Engineer: What is the starting design, and how does it sit?

Analyst: It is a nanobody against a MaoC-like domain-containing protein from Aneurinibacillus. All structures and binding effects here are computed, not measured.

Engineer: The target sequence is: MQVGTELPPLEKPPITRMQLIKFAGASGDFNPIHTVESVAQEAALGGVIAHGMLIMGFAGQALATWVPRASIKKFGVRFSAITRPGDQITVRGQLTAKEETDEGTFIKIKLQAVDQKGEVKVKGMCEALLPRA

The starting nanobody is: QVQLQESGGGLEQPGGSLRLSCATSGVTSITGAMGWYRQAPGKQRELVATFINGSIIKYADFVEGRFTISRDNAKNTVYLQMNGLRPEDTAVYYCHALLFNPRELSMWMYWGQGTQVTVSS

Predicted starting complex, target first:
């Protein structure tokens, strides 16, 4: 696998309001902009919005299909657009660096979470150190 | 640039104690999560204990009151005091940080190299 290789994408089903309620419970993030329509409308968000951490979680799930979880040293995301119930997220990734080191193979991955319209919700990167074969 | 360095692992007997330390550098905020995960051979990495937003503490159910997470902000160090150790606690223990930068609207996850804890018998 060489630099520039596109990794297998992760496709998620459309986000549901029940999913956001479950995520609020699991994460402890009970900000009502994610679950209460009237609060989200009053905050001028146009309706409830998904937690940024939920979308980061989708990105992390995709990473775990590309590299062993134990190899991940650094993973970061920038939130670039709001995600809403009904959005269908696809996580795409590309290998951007590969270097052999004394401690193993160091790699960098660039990734994006995009919706069904192609709008980028999250841009991210991962650094991983794979053990020697 | 954030770095996490674990120490304090080792070999212990059942019922014994260890104190793990995670020295942090490059962290100027406690927004997010910081704490400990572990991975035993053949198992998935699992949460042990973590601070959330600097003050809320969450423990995994298997901890059963045996471990205590703490921090020393002056030393930029997070600790895991492990008492009542059992053979099933044998694992590599990883320091973990999930940090939010509100100026950039970015979130960053960091892992340390891990420290081995082995409980005999």
């Amino acid at each position: 696998m060489q630099v520039g290789t596109e990794l297998p994408p992760l496709e998620k089903p459309p986000i549901t309001r029940m999913q956001l309620i479950k995520f609020a419970g699991a994460s402890g993030d009970f900000n009502p902009i994610h679950t209460v329509e009237s609060v989200a409308q009053e905050a001028a968000l146009g309706g409830v919005i998904a937690h940024g951490m939920l979308i980061m979680g989708f990105a992390g799930q995709a990473l775990a299909t590309w590299v062993p979880r134990a190899s991940i040293k650094k993973f970061g995301v920038r939130f670039s657009a709001i995600t809403r119930p009904g959005d269908q997220i696809t996580v795409r990734g590309q290998l951007t660096a590969k270097e052999e080191t004394d401690e193993g193979t160091f790699i960098k991955i660039k990734l994006q979470a995009v919706d069904q319209k192609g709008e980028v919700k999250v841009k991210g990167m991962c650094e991983a150190l794979l053990p020697r074969a | 640039q954030v770095q996490l360095q674990e120490s304090g692992g080792g070999l212990e007997q059942p019922g014994g104690s260890l104190r793990l330390s995670c020295a942090t550098s490059g962290v100027t905020s406690i927004t997010g999560a910081m704490g400990w995960y572990r991975q035993a051979p053949g198992k998935q990495r699992e949460l042990v204990a973590t601070f959330i937003n600097g003050s809320i503490i969450k423990y995994a159910d298997f901890v059963e009151g045996r471990f205590t997470i703490s921090r020393d902000n002056a030393k930029n160090t997070v600790y895991l005091q492990m008492n009542g150790l059992r053979p099933e606690d044998t694992a590599v223990y990883y320091c973990h940080a999930l940090l939010f930068n509100p100026r950039e609207l970015s979130m960053w996850m960091y892992w340390g190299q891990g420290t081995q804890v082995t409980v005999s018998s």

Analyst: Numbering runs sequentially along each chain, without an antibody scheme. The binder's CDR3 loop and adjoining framework lie along the target's strand from Lys73 to Phe79, pairing backbone to backbone. Binder Leu98 and Met107 also reach the target's helical Met53 and Met56.

Engineer: Binder Glu104 makes a backbone hydrogen bond to target Arg78. Does E104K improve or worsen binding?

Analyst: It is predicted to worsen it, leaving no reliable pose. Swapping a negative charge for a positive one near Arg78 may be unfavorable.

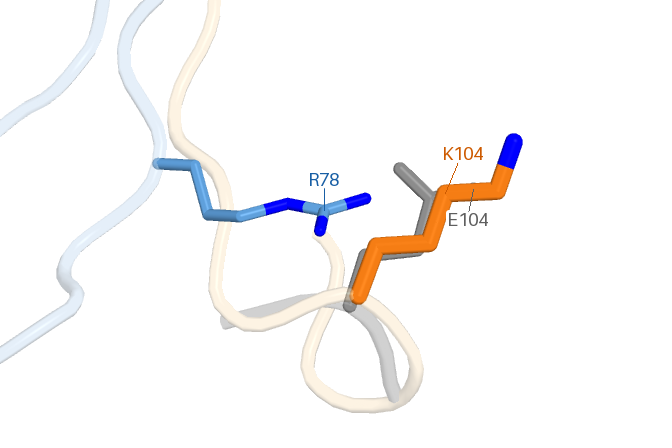
E104K beside target Arg78, with the old side chain gray, the new one orange and target residues blue. Throughout, dashed lines are the polar contacts of just the one model drawn; only those that persist from model to model count as bonds in the text.

Engineer: Binder Met109 rests against target Phe75 and pairs with its backbone. After M109W, how well does the design bind?

Analyst: Probably less well than before. Its placement becomes uncertain, perhaps because a rigid indole cannot fit where flexible methionine does.

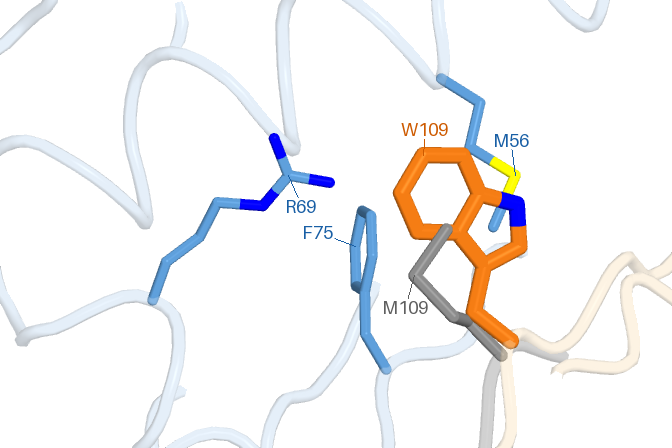
M109W with target Met56, Arg69 and Phe75.

Engineer: Binder Trp108 lies over target Lys74, Gly76 and Met125. Is W108H predicted to strengthen or weaken binding?

Analyst: To weaken it greatly, with no dependable pose. Glycine leaves the strand's surface open, and a smaller ring probably covers it poorly.

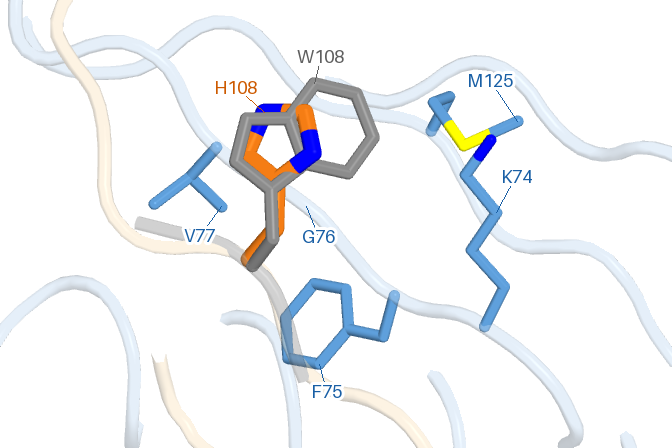
W108H laid onto the earlier pose, with target Lys74 through Val77 and Met125.

Engineer: Binder Leu98 touches target Met53 and Met56. Good or bad for binding: L98F?

Analyst: Good, by prediction, and this becomes the running best. Phe98 sits against Met56. Aromatic rings often suit methionine, though the contacts alone don't explain the gain.

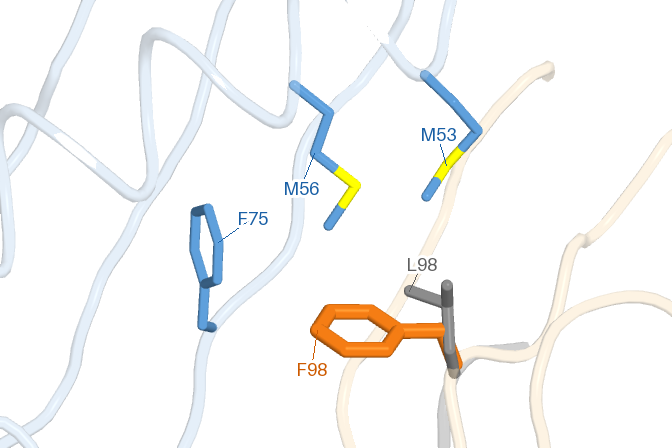
L98F with target Met53, Met56 and Phe75.

Engineer: Back to binder Met109, against target Phe75. Does M109L improve or worsen binding?

Analyst: Neither; it looks neutral in the prediction, so Met109 stays. Leucine keeps the Phe75 contacts and adds target Ile72, but the pose shifts. Binder Phe100 gains target Met53, for example, while binder Met107 loses target Phe79. Such changes may cancel out.

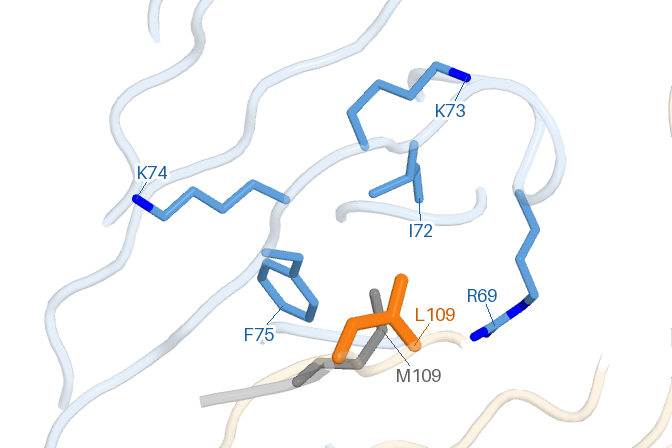
M109L with target Arg69 and Ile72 through Phe75.

Engineer: In CDR2, binder Ile52 touches target Ser27. After I52V, how well does it bind?

Analyst: Probably about as well as the running best, which stands. Valine still reaches Ser27, so the extra carbon seems unimportant.

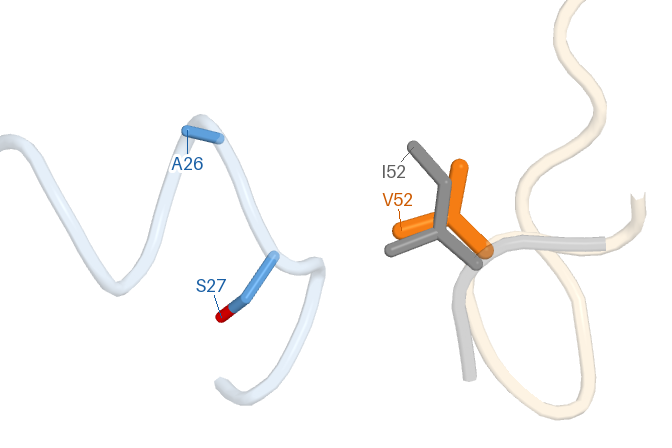
I52V with target Ala26 and Ser27.

Engineer: Binder Glu104 bonds to target Arg78, while binder Met107 contacts target Met53, Met56 and Phe79 and pairs with Val77. Are E104W and M107Y together predicted to strengthen or weaken binding?

Analyst: To weaken it sharply, and no convincing pose emerges. Tyrosine may crowd that hydrophobic cluster, or losing the glutamate may matter; the two cannot be separated.

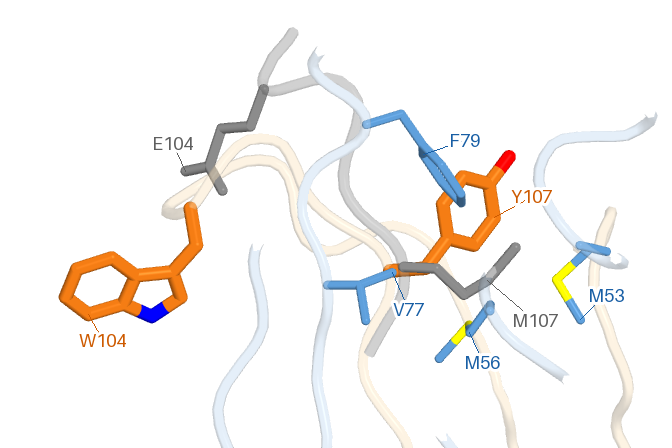
M107Y and E104W laid onto the earlier pose, with target Met53, Met56, Val77 and Phe79.

Engineer: Binder Asn53 touches target Gly28 and bonds to its backbone, and binder Trp108 covers target Lys74 through Gly76 and Met125. Good or bad: N53D with W108F?

Analyst: Very bad, as modelled, with the pose left uncertain. A smaller ring at 108 is again suspect, but aspartate's lack of a side-chain hydrogen-bond donor could contribute.

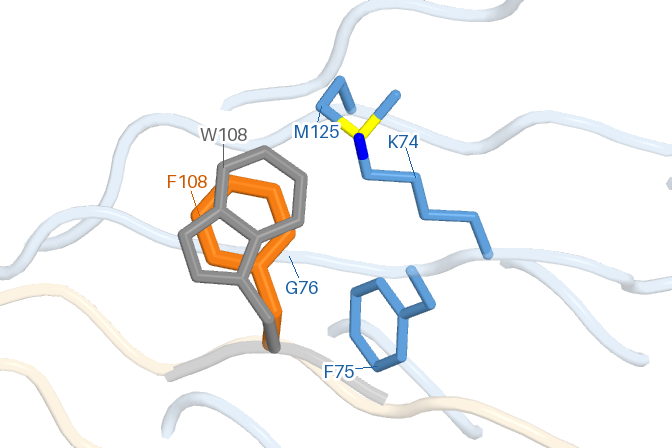
W108F with target Lys74, Phe75, Gly76 and Met125.

Engineer: Binder Leu105 pairs with target Phe79's backbone, and binder Tyr110 now has no stable contact. Do L105R and Y110L improve or worsen binding?

Analyst: They are predicted to improve it, and both join the running best. Arg105 keeps the pairing, and Leu110 settles against target Lys74. Binder Val2 gains a backbone hydrogen bond to Lys74, and binder Met109 reaches target Ile72. That may outweigh binder Glu104 losing its bond and binder Arg45 nearing the like-charged target Lys73. Neither mutation can take sole credit.

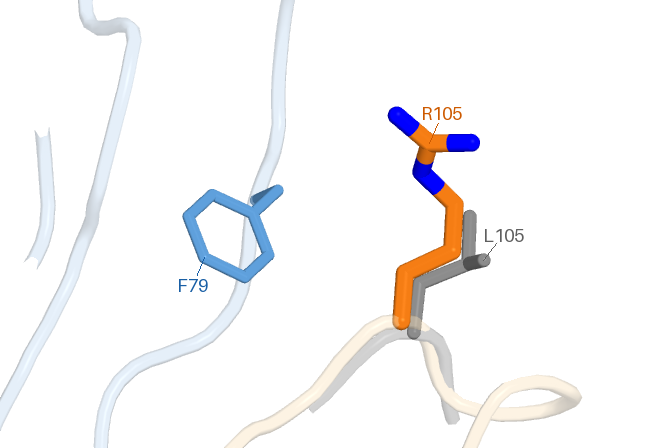
L105R beside target Phe79.

Engineer: Binder Met109 now touches target Ile72 and Phe75. After M109R, how well does it bind?

Analyst: Probably far less well. The binder adopts a different pose, with Arg109 forming a salt bridge to target Glu42. A long, charged side chain likely doesn't suit the original hydrophobic site.

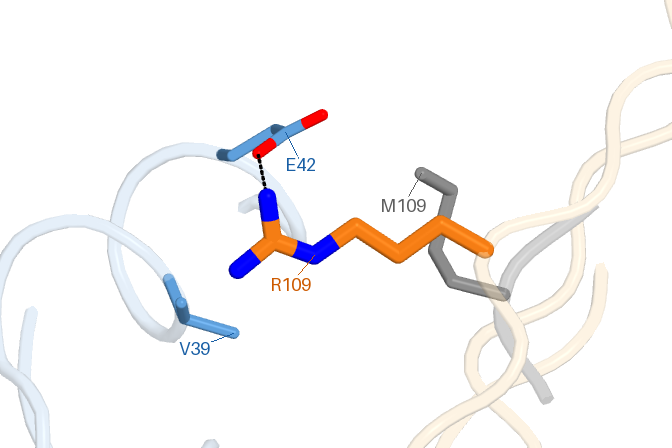
M109R with target Val39 and Glu42, the old binder laid onto the new pose.

Engineer: Binder Gly32 and Ala33 in CDR1 make no lasting contact, and binder Ser106 only grazes target Val77 and Arg78. Are G32L, A33K and S106T predicted to strengthen or weaken binding?

Analyst: To strengthen it, so all three enter the running best. Thr106 lies against Arg78, while Leu32 and Lys33 still lack consistent contact, and binder Phe98 eases off the target methionines. Threonine favors strands and may steady the pairing, but indirect CDR1 effects remain possible.

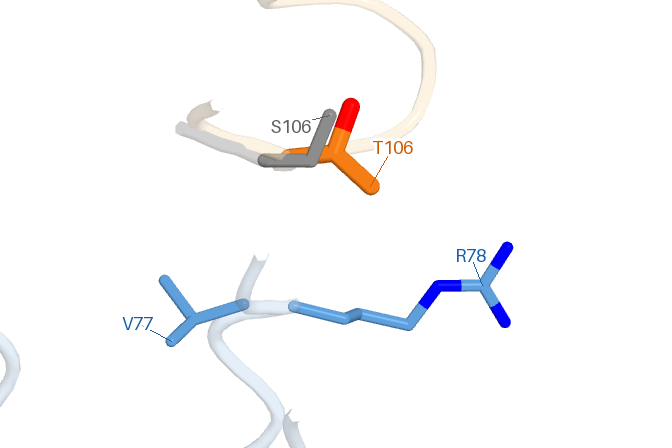
S106T with target Val77 and Arg78.

Engineer: Binder Met107 still sits among target Met53, Met56 and Phe79. Good or bad: M107F?

Analyst: Bad, according to the prediction. Phenylalanine keeps those neighbors and the pairing with target Val77, so the contacts don't explain it. Flexible methionine may simply fit better than a ring.

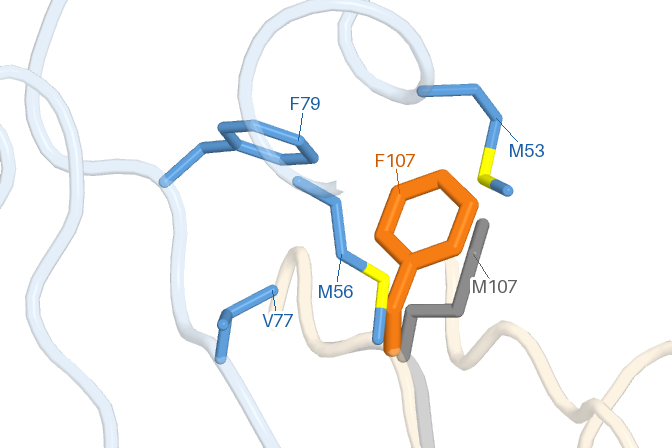
M107F with target Met53, Met56, Val77 and Phe79.

Engineer: Binder Thr106 leans on target Arg78. Does T106H improve or worsen binding?

Analyst: It is expected to worsen it. Histidine keeps that contact and adds a hydrogen bond to Arg78, and binder Phe98 regains target Met53. Losing threonine's strand preference may cost more than these bring.

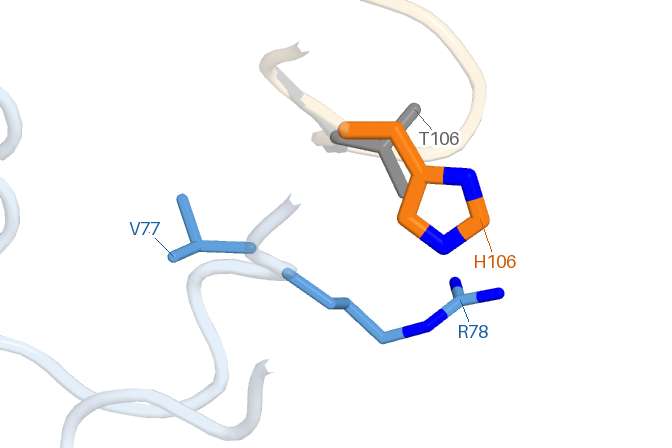
T106H with target Val77 and Arg78.

Engineer: Binder Phe98 now just brushes target Met56. After F98I, how well does it bind?

Analyst: Probably about as well as before, and Phe98 stays. Isoleucine makes no persistent contact, suggesting this position contributes little directly in the current design.

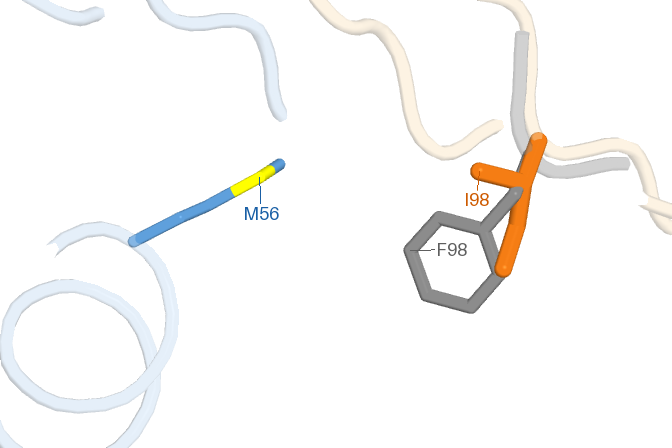
F98I beside target Met56.

Engineer: Binder Arg105 hydrogen-bonds to target Phe79's backbone. Is R105N predicted to strengthen or weaken binding?

Analyst: Neither; predicted binding stays about the same, and Arg105 remains. Asparagine preserves the bonds and also rests on Phe79, so the positive charge appears dispensable.

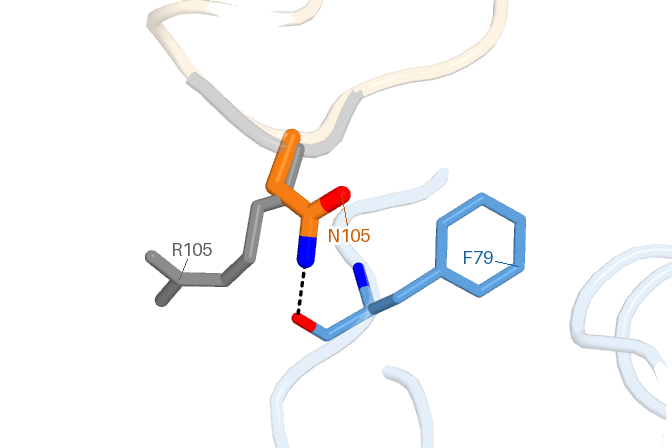
R105N beside target Phe79.

Engineer: Binder Thr106 contacts target Arg78, and binder Leu110 contacts target Lys74. Good or bad: T106E with L110Y?

Analyst: Bad, as computed. Glu106 adds a salt bridge to Arg78, Tyr110 still touches Lys74, and binder Phe98 regains both target methionines. Binder Gln1 replaces Val2 in bonding to Lys74. An exposed salt bridge may be worth little, and either mutation could cause the loss.

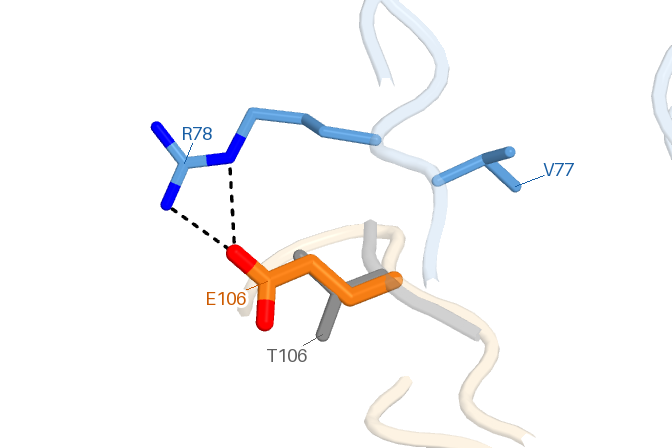
T106E with target Val77 and Arg78.

Engineer: Binder Thr106 lies on target Arg78, and binder Met109 on target Phe75. Does T106E with M109Q improve or worsen binding?

Analyst: Neither; the prediction looks neutral, so the running best stands. The salt bridge forms again, and Gln109 keeps the backbone pairing but loses the side-chain contact with Phe75. Binder Arg45 reaches target Ala70, and binder Phe98 regains the methionines. Gains and losses may balance.

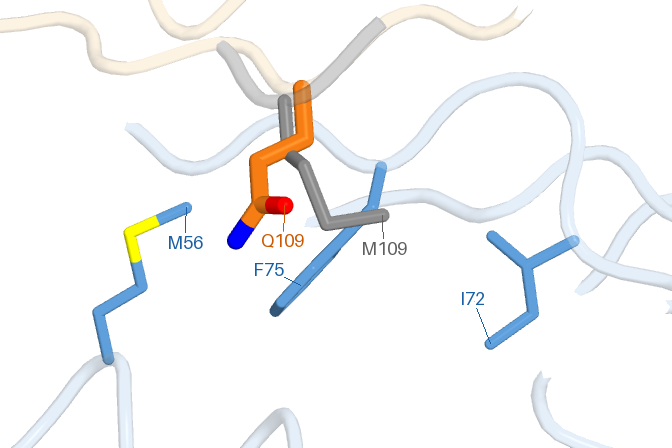
M109Q with target Met56, Ile72 and Phe75.

Engineer: Which design is best overall?

Analyst: The one carrying G32L, A33K, L98F, L105R, S106T and Y110L. It is predicted to bind far better than the start, with a confidently modelled interface.

Its sequence is: QVQLQESGGGLEQPGGSLRLSCATSGVTSITLKMGWYRQAPGKQRELVATFINGSIIKYADFVEGRFTISRDNAKNTVYLQMNGLRPEDTAVYYCHAFLFNPRERTMWMLWGQGTQVTVSS

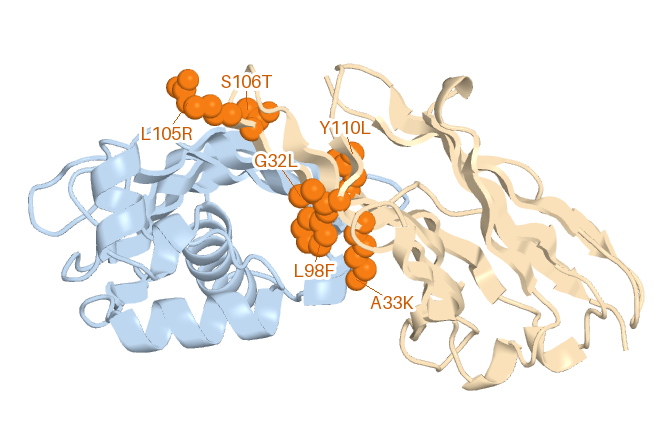
The final complex, target pale blue and binder pale orange, with side chains that differ from the start as orange spheres.

Engineer: What does this target want from a binder?

Analyst: The predictions favor a strand whose backbone at binder positions 105, 107, 109 and 111 pairs with target Phe79, Val77, Phe75 and Lys73. They favor flexible methionine at 107 among the target's hydrophobic residues, and broad tryptophan at 108 over target Gly76. Position 109 suits a medium-sized, uncharged side chain. Threonine at 106 and leucine at 110 belong to the best design, though each arrived with other mutations. Position 105 accepts arginine or asparagine, and phenylalanine at 98 helps early but later seems replaceable.

The predictions argue against rings at 107, smaller rings at 108, tryptophan or arginine at 109, and lysine at 104. An added hydrogen bond or salt bridge from 106 to target Arg78 brings no predicted gain in these designs.